The binder covered an arginine-rich surface, made mostly of loops with adjoining stretches of helix and strand, on a bacterial DUF3616 domain-containing protein. It was a 75-residue minibinder that met this surface with two helices. All structures and binding effects described here were predicted by computation, and none was measured experimentally.

Target sequence: MTADRKAEMVLLDFERGGDSPERSGNLSAALQVENDLWVGSDEGTSVERLSPVGPREFGRHTTFDLCGPLDLPGGSDEEIDVEGLAYADGYLWVLGSHSVNRSKPDPTLPDGDMRKQVRRLSRTRRGGNQYLLGRLPLVPGTGGSGLEPRRKAPGGGHAARLPGGRRRNVLRDALREDDHLAPSLSIPGKDNGFDVEGLALCQGHAFLGLRGPVLRGWAVVLVLVPEPDPERPGRLRLASLAGKQRVYHKLFFDLHGLGIRDLVFDDSDLLILAGPTMPLDGDAVVLRWRNALPTSGDELIPREQFERILDLPYGRDAEEGVDHPEGLALLRDGETKSLLVVYDSPSERRRQGASGVFADRFEL

Starting binder sequence: GWEGLSEKQKQLLEELAEYGELFLEAVRTAKYRNREAKKKGESLPKEEKDYLERQVNFAKKEFIKIAEEVIEAFQ

Backbone model:
């Protein structure tokens, strides 16, 4: 496998819709289900479906709000910050960042209150719909327009999420005593704090890839088993792992100081989009870890077990701040596999019209 | 009524509900794990019992803290 594959640009055409005008500018997750492409962004409470309309184009954009079906705690006015999408067993799985945010100074305020502006940098904020790990059944829509996420499926499947609110959930509560991660839970994700940006499922195990913290060069993956709560159809819970006192274990990946930006399974192999741990420019790579089936405990995975399959020299030097690889999808077209990379903060060359943005496709 | 409450009072009531949900979830999880062990003719290992108890106690403590803030805000 060579790391110098050529990109083929693919247009993602988002039709005008709703009150969220910048969907194409903030892509952070991508996923193929059947022939359709599903994308998430860090705005709103929706996910987006695009259908193939040409060999290098996805269009016929449809927006699906998740607030009602998932009973989101912050309502429709607060964002999920979708960082991961996966599909397993008839369900679309959706992951929020589980992060804390730092308040920004407001440079437009009068300069008479400089102490207030300085104090804003000392504050962190919790709130919104970002403490999400949930799933929704995907069922055929009426009129044959493709799969749609629903609260309930005809066969009895039910949309469900981990219990929690705007300020915490059962996952963050489970981590509060973790020797490696507890210190990062109060640190903003953009400051190398706790931030989940990858989601992949295999055999009922959810792999949650952390963009941060990176621990002395080691990235972290949480492995856990979300299952439906038989007494509460709209809720998931985390199963106890066999022989464990916890509902998760950790894999530590030696990724040369990079954090995890996305995860996707290619059969039993885990594909990893790795990049900078902070929202700064820097190189990104796609790595393969072969036979990544769950283990029963915390484990170090040395760098020699990762095959580098793609270099993404996007994300310019710090003064430009564009074209950050944030989402990775495995596309299947008959017997052909390819990788689709979606970008946050697209450069002008990636934009087309008011609603279009180019992703990059790489044949495997 | 709800419309007569301050924004702070509304926020605290929403937090009370959220923290109550998490307290109940910790209790439900502990009950579920005990029932699963009993179905196998077992009891939970001490380490798992201790972990589950700490989760319940944490969620309870957080709920009590919010409840005290609500009481103060409505005086």
């Amino acid at each position: 496998m060579t790391a110098d594959r050529k990109a083929e640009m693919v247009l993602l055409d988002f039709e005008r819709g709703g009150d969220s005008p910048e969907r194409s500018g903030n892509l952070s997750a991508a996923l193929q289900v059947e022939n359709d492409l599903w994308v998430g962004s860090d705005e709103g409470t929706s996910v987006e479906r695009l259908s193939p309309v040409g060999p290098r184009e996805f269009g016929r954009h449809t927006t699906f709000d998740l607030c009602g079906p998932l009973d989101l705690p912050g309502g429709s006015d607060e964002e999920i910050d979708v960082e991961g999408l996966a599909y397993a067993d008839g369900y679309l799985w959706v992951l929020g960042s589980h992060s804390v945010n730092r308040s920004k100074p407001d440079p437009t305020l009068p300069d008479g209150d400089m102490r207030k502006q300085v104090r804003r940098l000392s504050r962190t904020r919790r709130g919104g719909n970002q403490y999400l790990l949930g799933r929704l059944p995907l069922v055929p829509g009426t009129g044959g327009s493709g799969l749609e996420p629903r609260r309930k499926a005809p066969g009895g499947g039910h949309a469900a999420r981990l219990p929690g609110g705007r300020r915490r959930n059962v996952l963050r509560d489970a981590l509060r005593e973790d020797d490696h991660l507890a210190p990062s839970l109060s640190i903003p994700g953009k400051d190398n704090g706790f931030d989940v940006e990858g989601l992949a499922l295999c055999q009922g195990h959810a792999f949650l890839g952390l963009r941060g913290p990176v621990l002395r060069g080691w990235a972290v993956v949480l492995v856990l088993v979300p299952e439906p709560d038989p007494e509460r159809p709209g809720r998931l819970r985390l199963a106890s792992l066999a022989g464990k006192q916890r509902v998760y274990h950790k894999l530590f990946f030696d990724l040369h100081g990079l954090g995890i930006r996305d995860l996707v399974f290619d059969d039993s192999d885990l594909l990893i989009l790795a990049g900078p741990t902070m929202p700064l420019d820097g190189d990104a790579v796609v790595l393969r870890w072969r036979n990544a089936l769950p283990t029963s405990g915390d484990e170090l995975i040395p760098r020699e077990q990762f095959e580098r399959i793609l270099d993404l020299p996007y994300g310019r030097d710090a003064e430009e701040g564009v074209d950050h690889p944030e989402g990775l999808a495995l596309l299947r077209d008959g017997e052909t596999k390819s990788l689709l990379v979606v970008y946050d903060s697209p450069s002008e060359r990636r934009r087309q019209g008011a609603s279009g943005v180019f992703a990059d496709r790489f044949e495997l | 009524g709800w419309e007569g409450l301050s924004e702070k009072q509304k926020q605290l009531l929403e937090e009370l509900a959220e923290y109550g949900e998490l307290f109940l979830e910790a209790v439900r999880t502990a009950k579920y794990r005990n029932r699963e062990a009993k179905k196998k003719g077992e009891s939970l290992p001490k380490e798992e019992k201790d972990y589950l108890e700490r989760q319940v106690n944490f969620a309870k403590k957080e709920f009590i803290k919010i409840a005290e803030e609500v009481i103060e805000a409505f005086q």

## Trial 1: R28E

The predicted effect of R28E was strongly negative, and the starting design remained the running best. In binder helix 1, R28 had rested against target R232 despite their shared charge. Glutamate might seem the better partner, but the variant could not be placed reliably, possibly because target D229 and E231 repelled it.

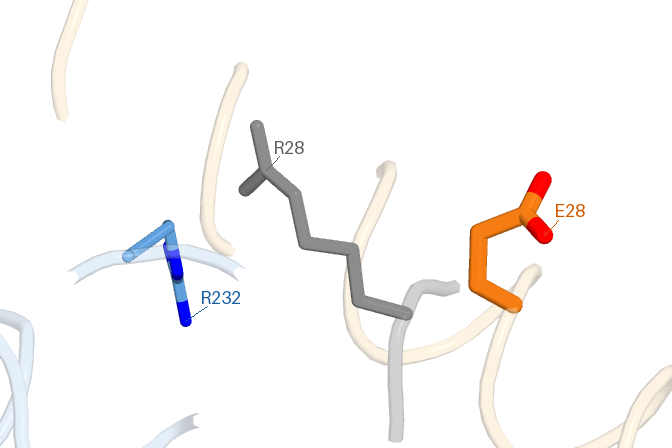
R28E beside target R232, with the old side chain in gray, the new one in orange and the target in blue. These views use one predicted model apiece and draw its polar contacts as dashes; the discussion ignores those that don't recur across predictions.

## Trial 2: L24D

L24D had a positive predicted effect and became the running best. Neither side chain at this helix 1 position touched the target consistently, but binder R28 gained salt bridges to target D229 and E231. The benefit may therefore have been indirect.

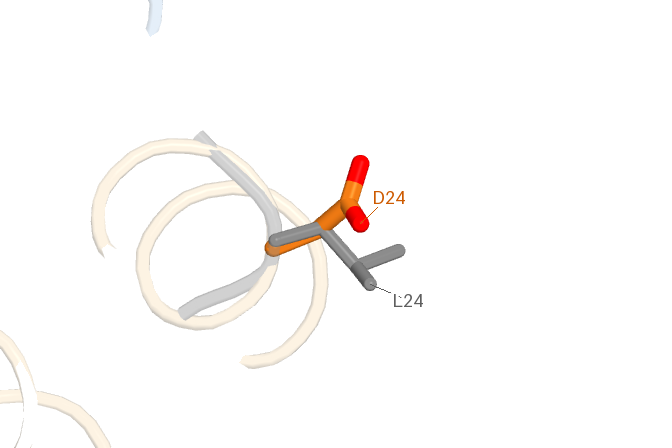
L24D, with no target residue near enough to draw.

## Trial 3: E48L

For E48L, the predicted effect was strongly negative. In the running best, E48 of helix 2 lay against target Q245. The leucine variant had no dependable binding geometry, suggesting that this site suited a polar side chain.

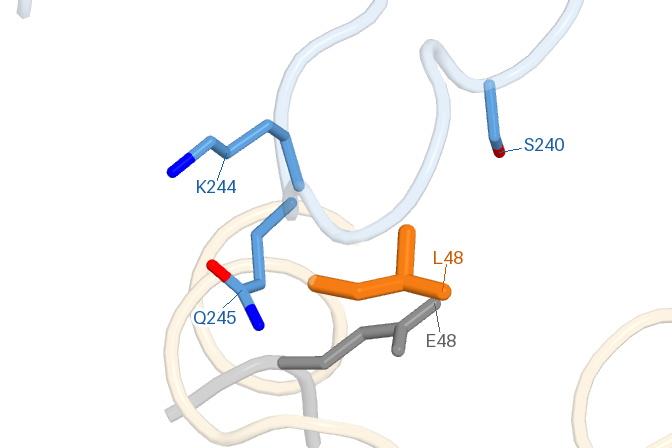
E48L overlaid on the earlier design's pose, near target S240, K244 and Q245.

## Trial 4: Y51Q

Y51Q was dropped after a large negative predicted effect. The tyrosine, in helix 2, had leaned on target Q245, and with glutamine the binder's placement became uncertain. The broad ring may have offered packing that a flexible amide could not.

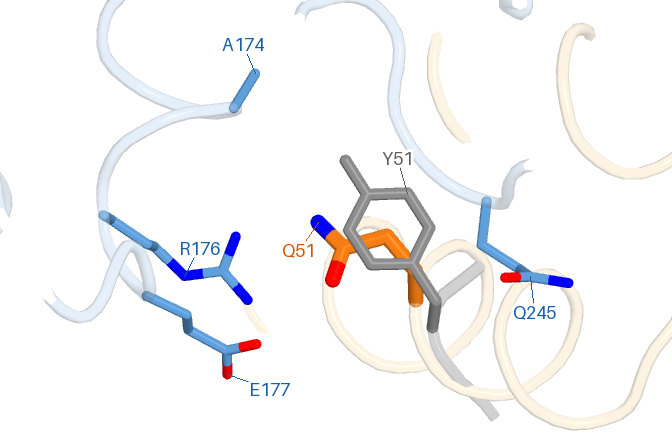
Y51Q overlaid on the earlier design's pose, with target A174, R176, E177 and Q245.

## Trial 5: E15D/F58R

Together, E15D/F58R had a negative predicted effect, and neither change was kept. In helix 1, the shorter D15 retained the salt bridge to target R167 but lost the packing against it. In helix 2, F58 had lain against target D173 and R176. Arginine left D173 and paired with target E177, while pressing a positive charge close to R176.

Hydrogen bonds shifted elsewhere, and binder R28 lost its bridge to target D229. Either change could have been responsible.

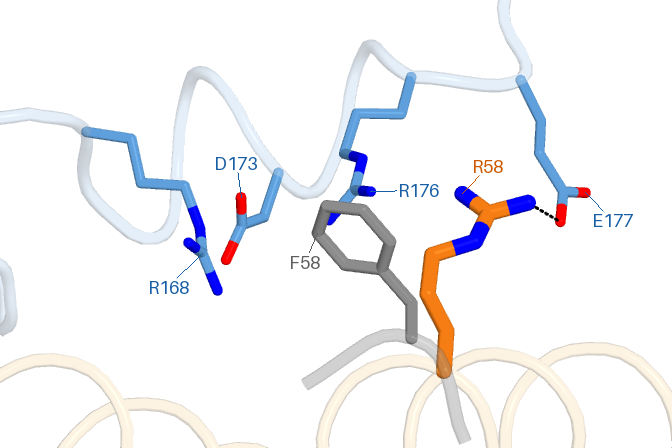
F58R among target R168, D173, R176 and E177.

## Trial 6: E48I

E48I produced a strongly negative predicted effect. Replacing the glutamate that touched target Q245 again left no trustworthy model of the complex. Since leucine and isoleucine fared alike, lost charge or polarity seemed a likelier cause than side-chain shape.

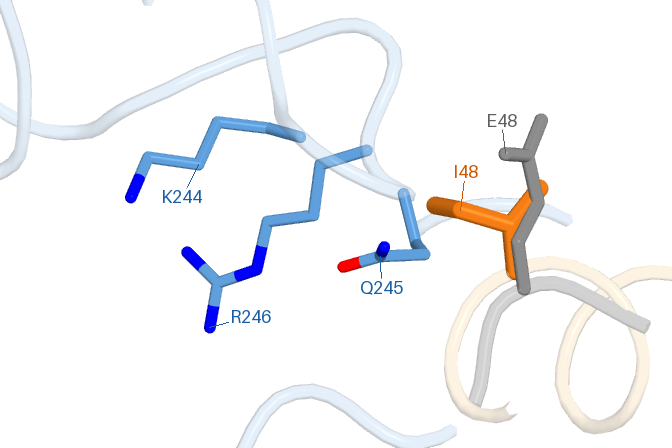
E48I superimposed on the earlier design's pose, beside target K244, Q245 and R246.

## Trial 7: F58K

With F58K, the predicted effect was negative, so phenylalanine stayed. Lysine formed a salt bridge to target E177, but gave up the ring's packing against target D173 and R176 and brought like charge near the latter. Binder R28 also lost its bridge to target D229, and binder R54 its backbone hydrogen bond to target R176. The gains, including a bridge from binder E62 to target R168, apparently did not compensate.

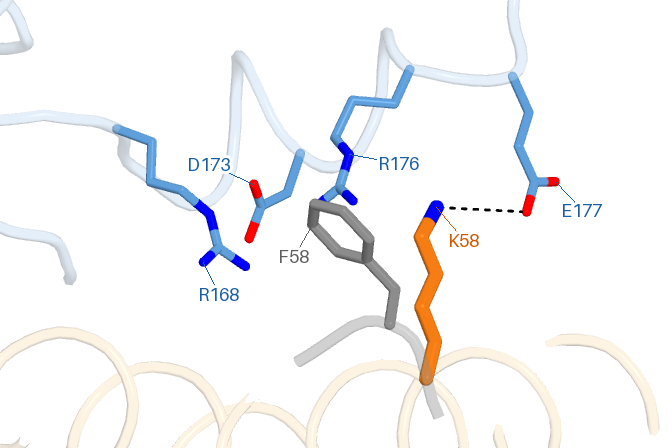
F58K with target R168, D173, R176 and E177.

## Trial 8: Q55I

The predicted effect of Q55I was large and negative. Q55, in helix 2, had hydrogen-bonded to target R176, which an isoleucine side chain cannot do. That loss was a plausible cause, although the variant's position was too uncertain to show new contacts.

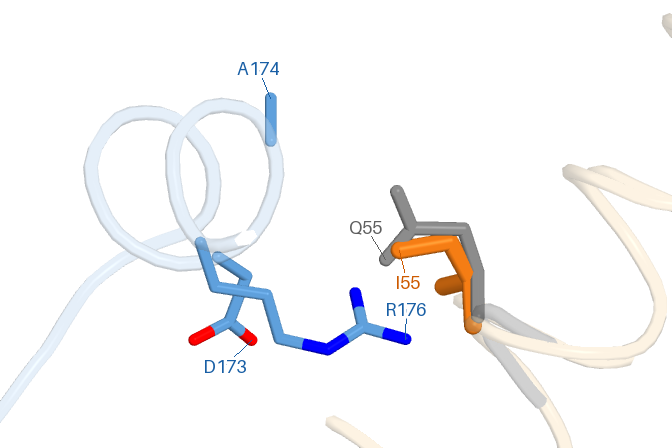
Q55I overlaid on the earlier design's pose, near target D173, A174 and R176.

## Trial 9: E14T/Y19D

E14T/Y19D gave a positive predicted effect, and both changes joined L24D in the running best. In helix 1, Y19 had only grazed target R167 and R168, whereas aspartate formed salt bridges with both. T14 rested against target R166 in place of the salt bridge E14 had made, and binder E18 gained bridges to target R166 and R167.

An acid facing this run of loop arginines made chemical sense, but neither change was tested alone, so the credit belonged to the pair.

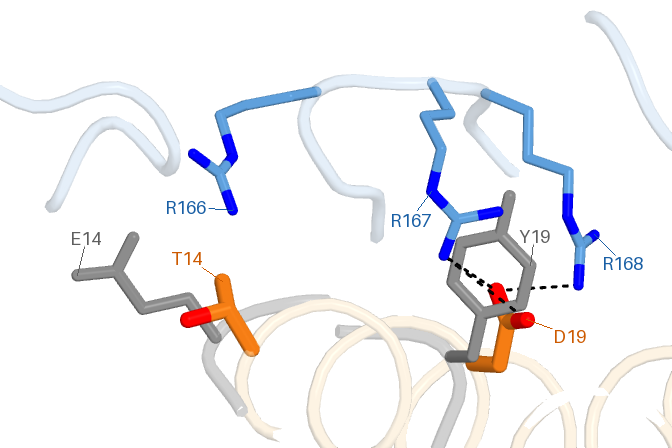
E14T/Y19D beside target R166, R167 and R168.

## Trial 10: E15W/Y32Q

A negative predicted effect followed E15W/Y32Q, and the pair was discarded. Binder W15 preserved the packing and backbone hydrogen bond with target R167, but not the salt bridge. Further along helix 1, Y32 had lain against target R237 and hydrogen-bonded to it, while glutamine made no lasting contact. Either loss, or both, may have mattered.

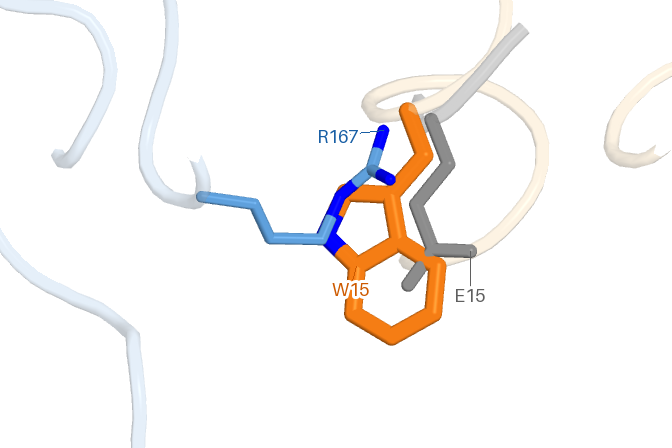
E15W next to target R167.

## Trial 11: R28F

R28F had a strongly negative predicted effect. Phenylalanine still touched target E231 and R232, but could not reproduce arginine's salt bridges to target D229 and E231. Bridges from binder E18 to target R166 and from binder E21 to target R232 also disappeared. Taken with R28E, this suggested that the position needed positive charge as well as bulk.

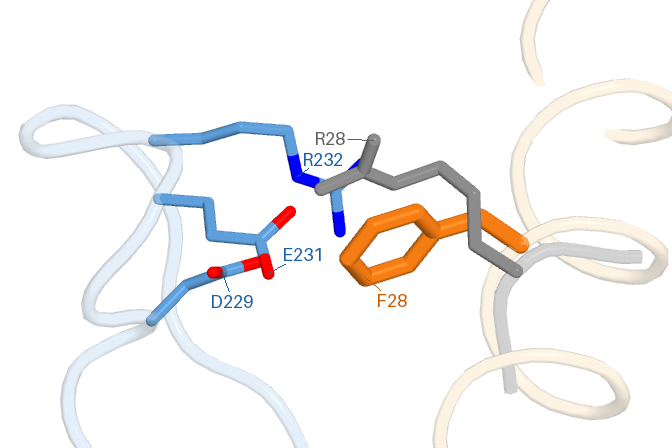
R28F among target D229, E231 and R232.

## Trial 12: R54K

The predicted effect of R54K was about neutral, and the running best kept arginine. Lysine in this helix 2 position maintained both the backbone hydrogen bond to target R176 and the salt bridge to target E177. Either basic residue seemed adequate, even though binder R28 lost its bridge to target D229.

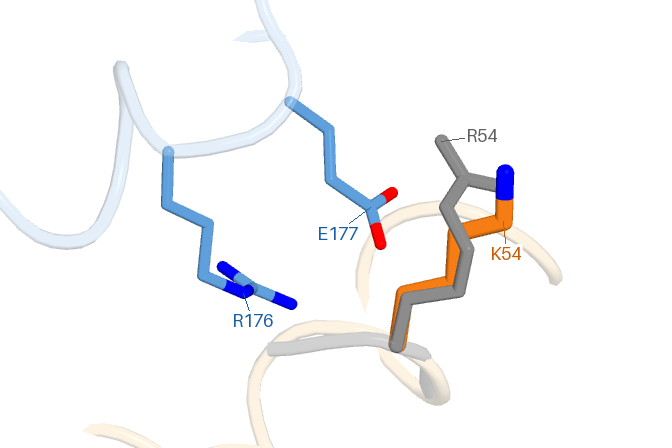
R54K beside target R176 and E177.

## Trial 13: D19Q/F58E

For D19Q/F58E, the predicted effect was strongly negative. The changes removed both the charge that paired with target R167 and R168 and the ring that lay against target D173 and R176. No reliable bound arrangement emerged, and the cost of each change could not be separated.

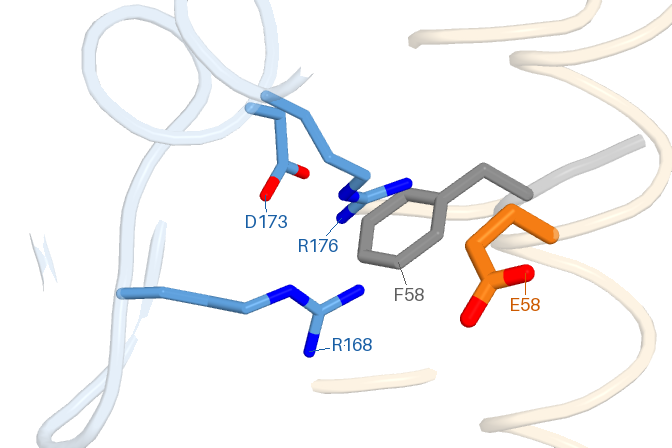
F58E with target R168, D173 and R176.

## Trial 14: Y51E

Y51E was negative in its predicted effect and was set aside. Tyrosine had been in contact with target Q245 and R246. Glutamate lost that packing and sat near the similarly charged target E177, although binder R33 gained a hydrogen bond to target S240. Loss of the ring could account for both results at this position, but the contacts did not explain why glutamine, in an earlier design, had cost more.

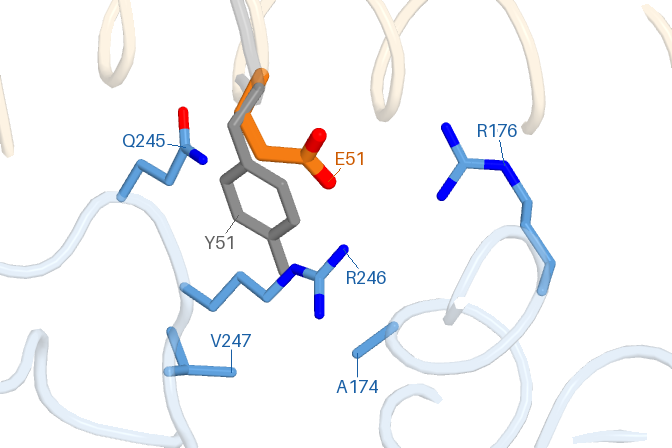
Y51E near target A174, R176, Q245, R246 and V247.

## Trial 15: E25Y

E25Y brought a positive predicted effect and was carried forward. In helix 1, E25 had touched target P163 and V170 and bridged to target R232, but lay near the acidic target D229. Tyrosine kept the nonpolar contacts, reached target R237 and hydrogen-bonded to the backbone of target L238. Better packing and relief of repulsion probably both helped.

Binder D24 also replaced binder E21 as a salt-bridge partner of target R232, while binder E18 lost its bridge to target R166 and binder Y51 its contact with target R246.

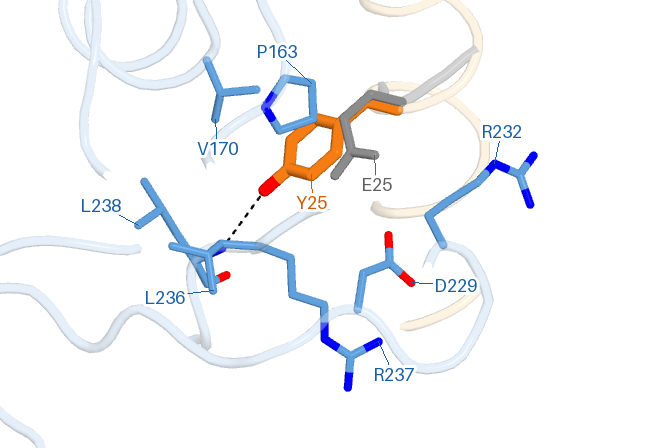
E25Y among target P163, V170, D229, R232, L236, R237 and L238.

## The resulting design and the target's preferences

The best design overall carried E14T/Y19D/L24D/E25Y, with a strongly positive predicted effect relative to the start.

Final binder sequence: GWEGLSEKQKQLLTELAEDGELFDYAVRTAKYRNREAKKKGESLPKEEKDYLERQVNFAKKEFIKIAEEVIEAFQ

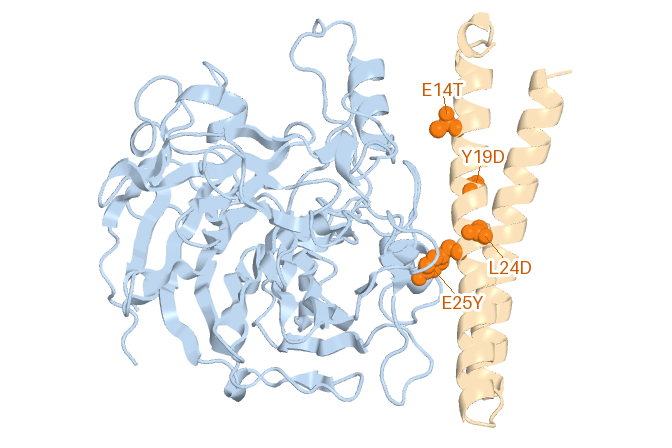
The whole final complex, with the target in pale blue, the binder in pale orange and the side chains that differ from the start as orange spheres.

Along binder helix 1, the predictions favored acids facing the target's arginines: E15, E18 and D19 toward R167 and R168, E21 toward R235, and D24 toward R232. They favored nonpolar or aromatic bulk at binder L22 and Y25, over target P163 and V170, and a positive charge at binder R28, facing target D229 and E231. Binder Y32 lay against target R237, although its contribution was never isolated.

On helix 2, the predictions favored a basic residue at position 54 for target E177, and phenylalanine at 58 against target D173 and R176. They also favored keeping binder E48, Y51 and Q55, even though these were not among the final model's steady contacts. The changes they disfavored were aliphatic residues at 48 or 55, loss of the ring at 51, a charged side chain at 58, and removal of the positive charge at 28.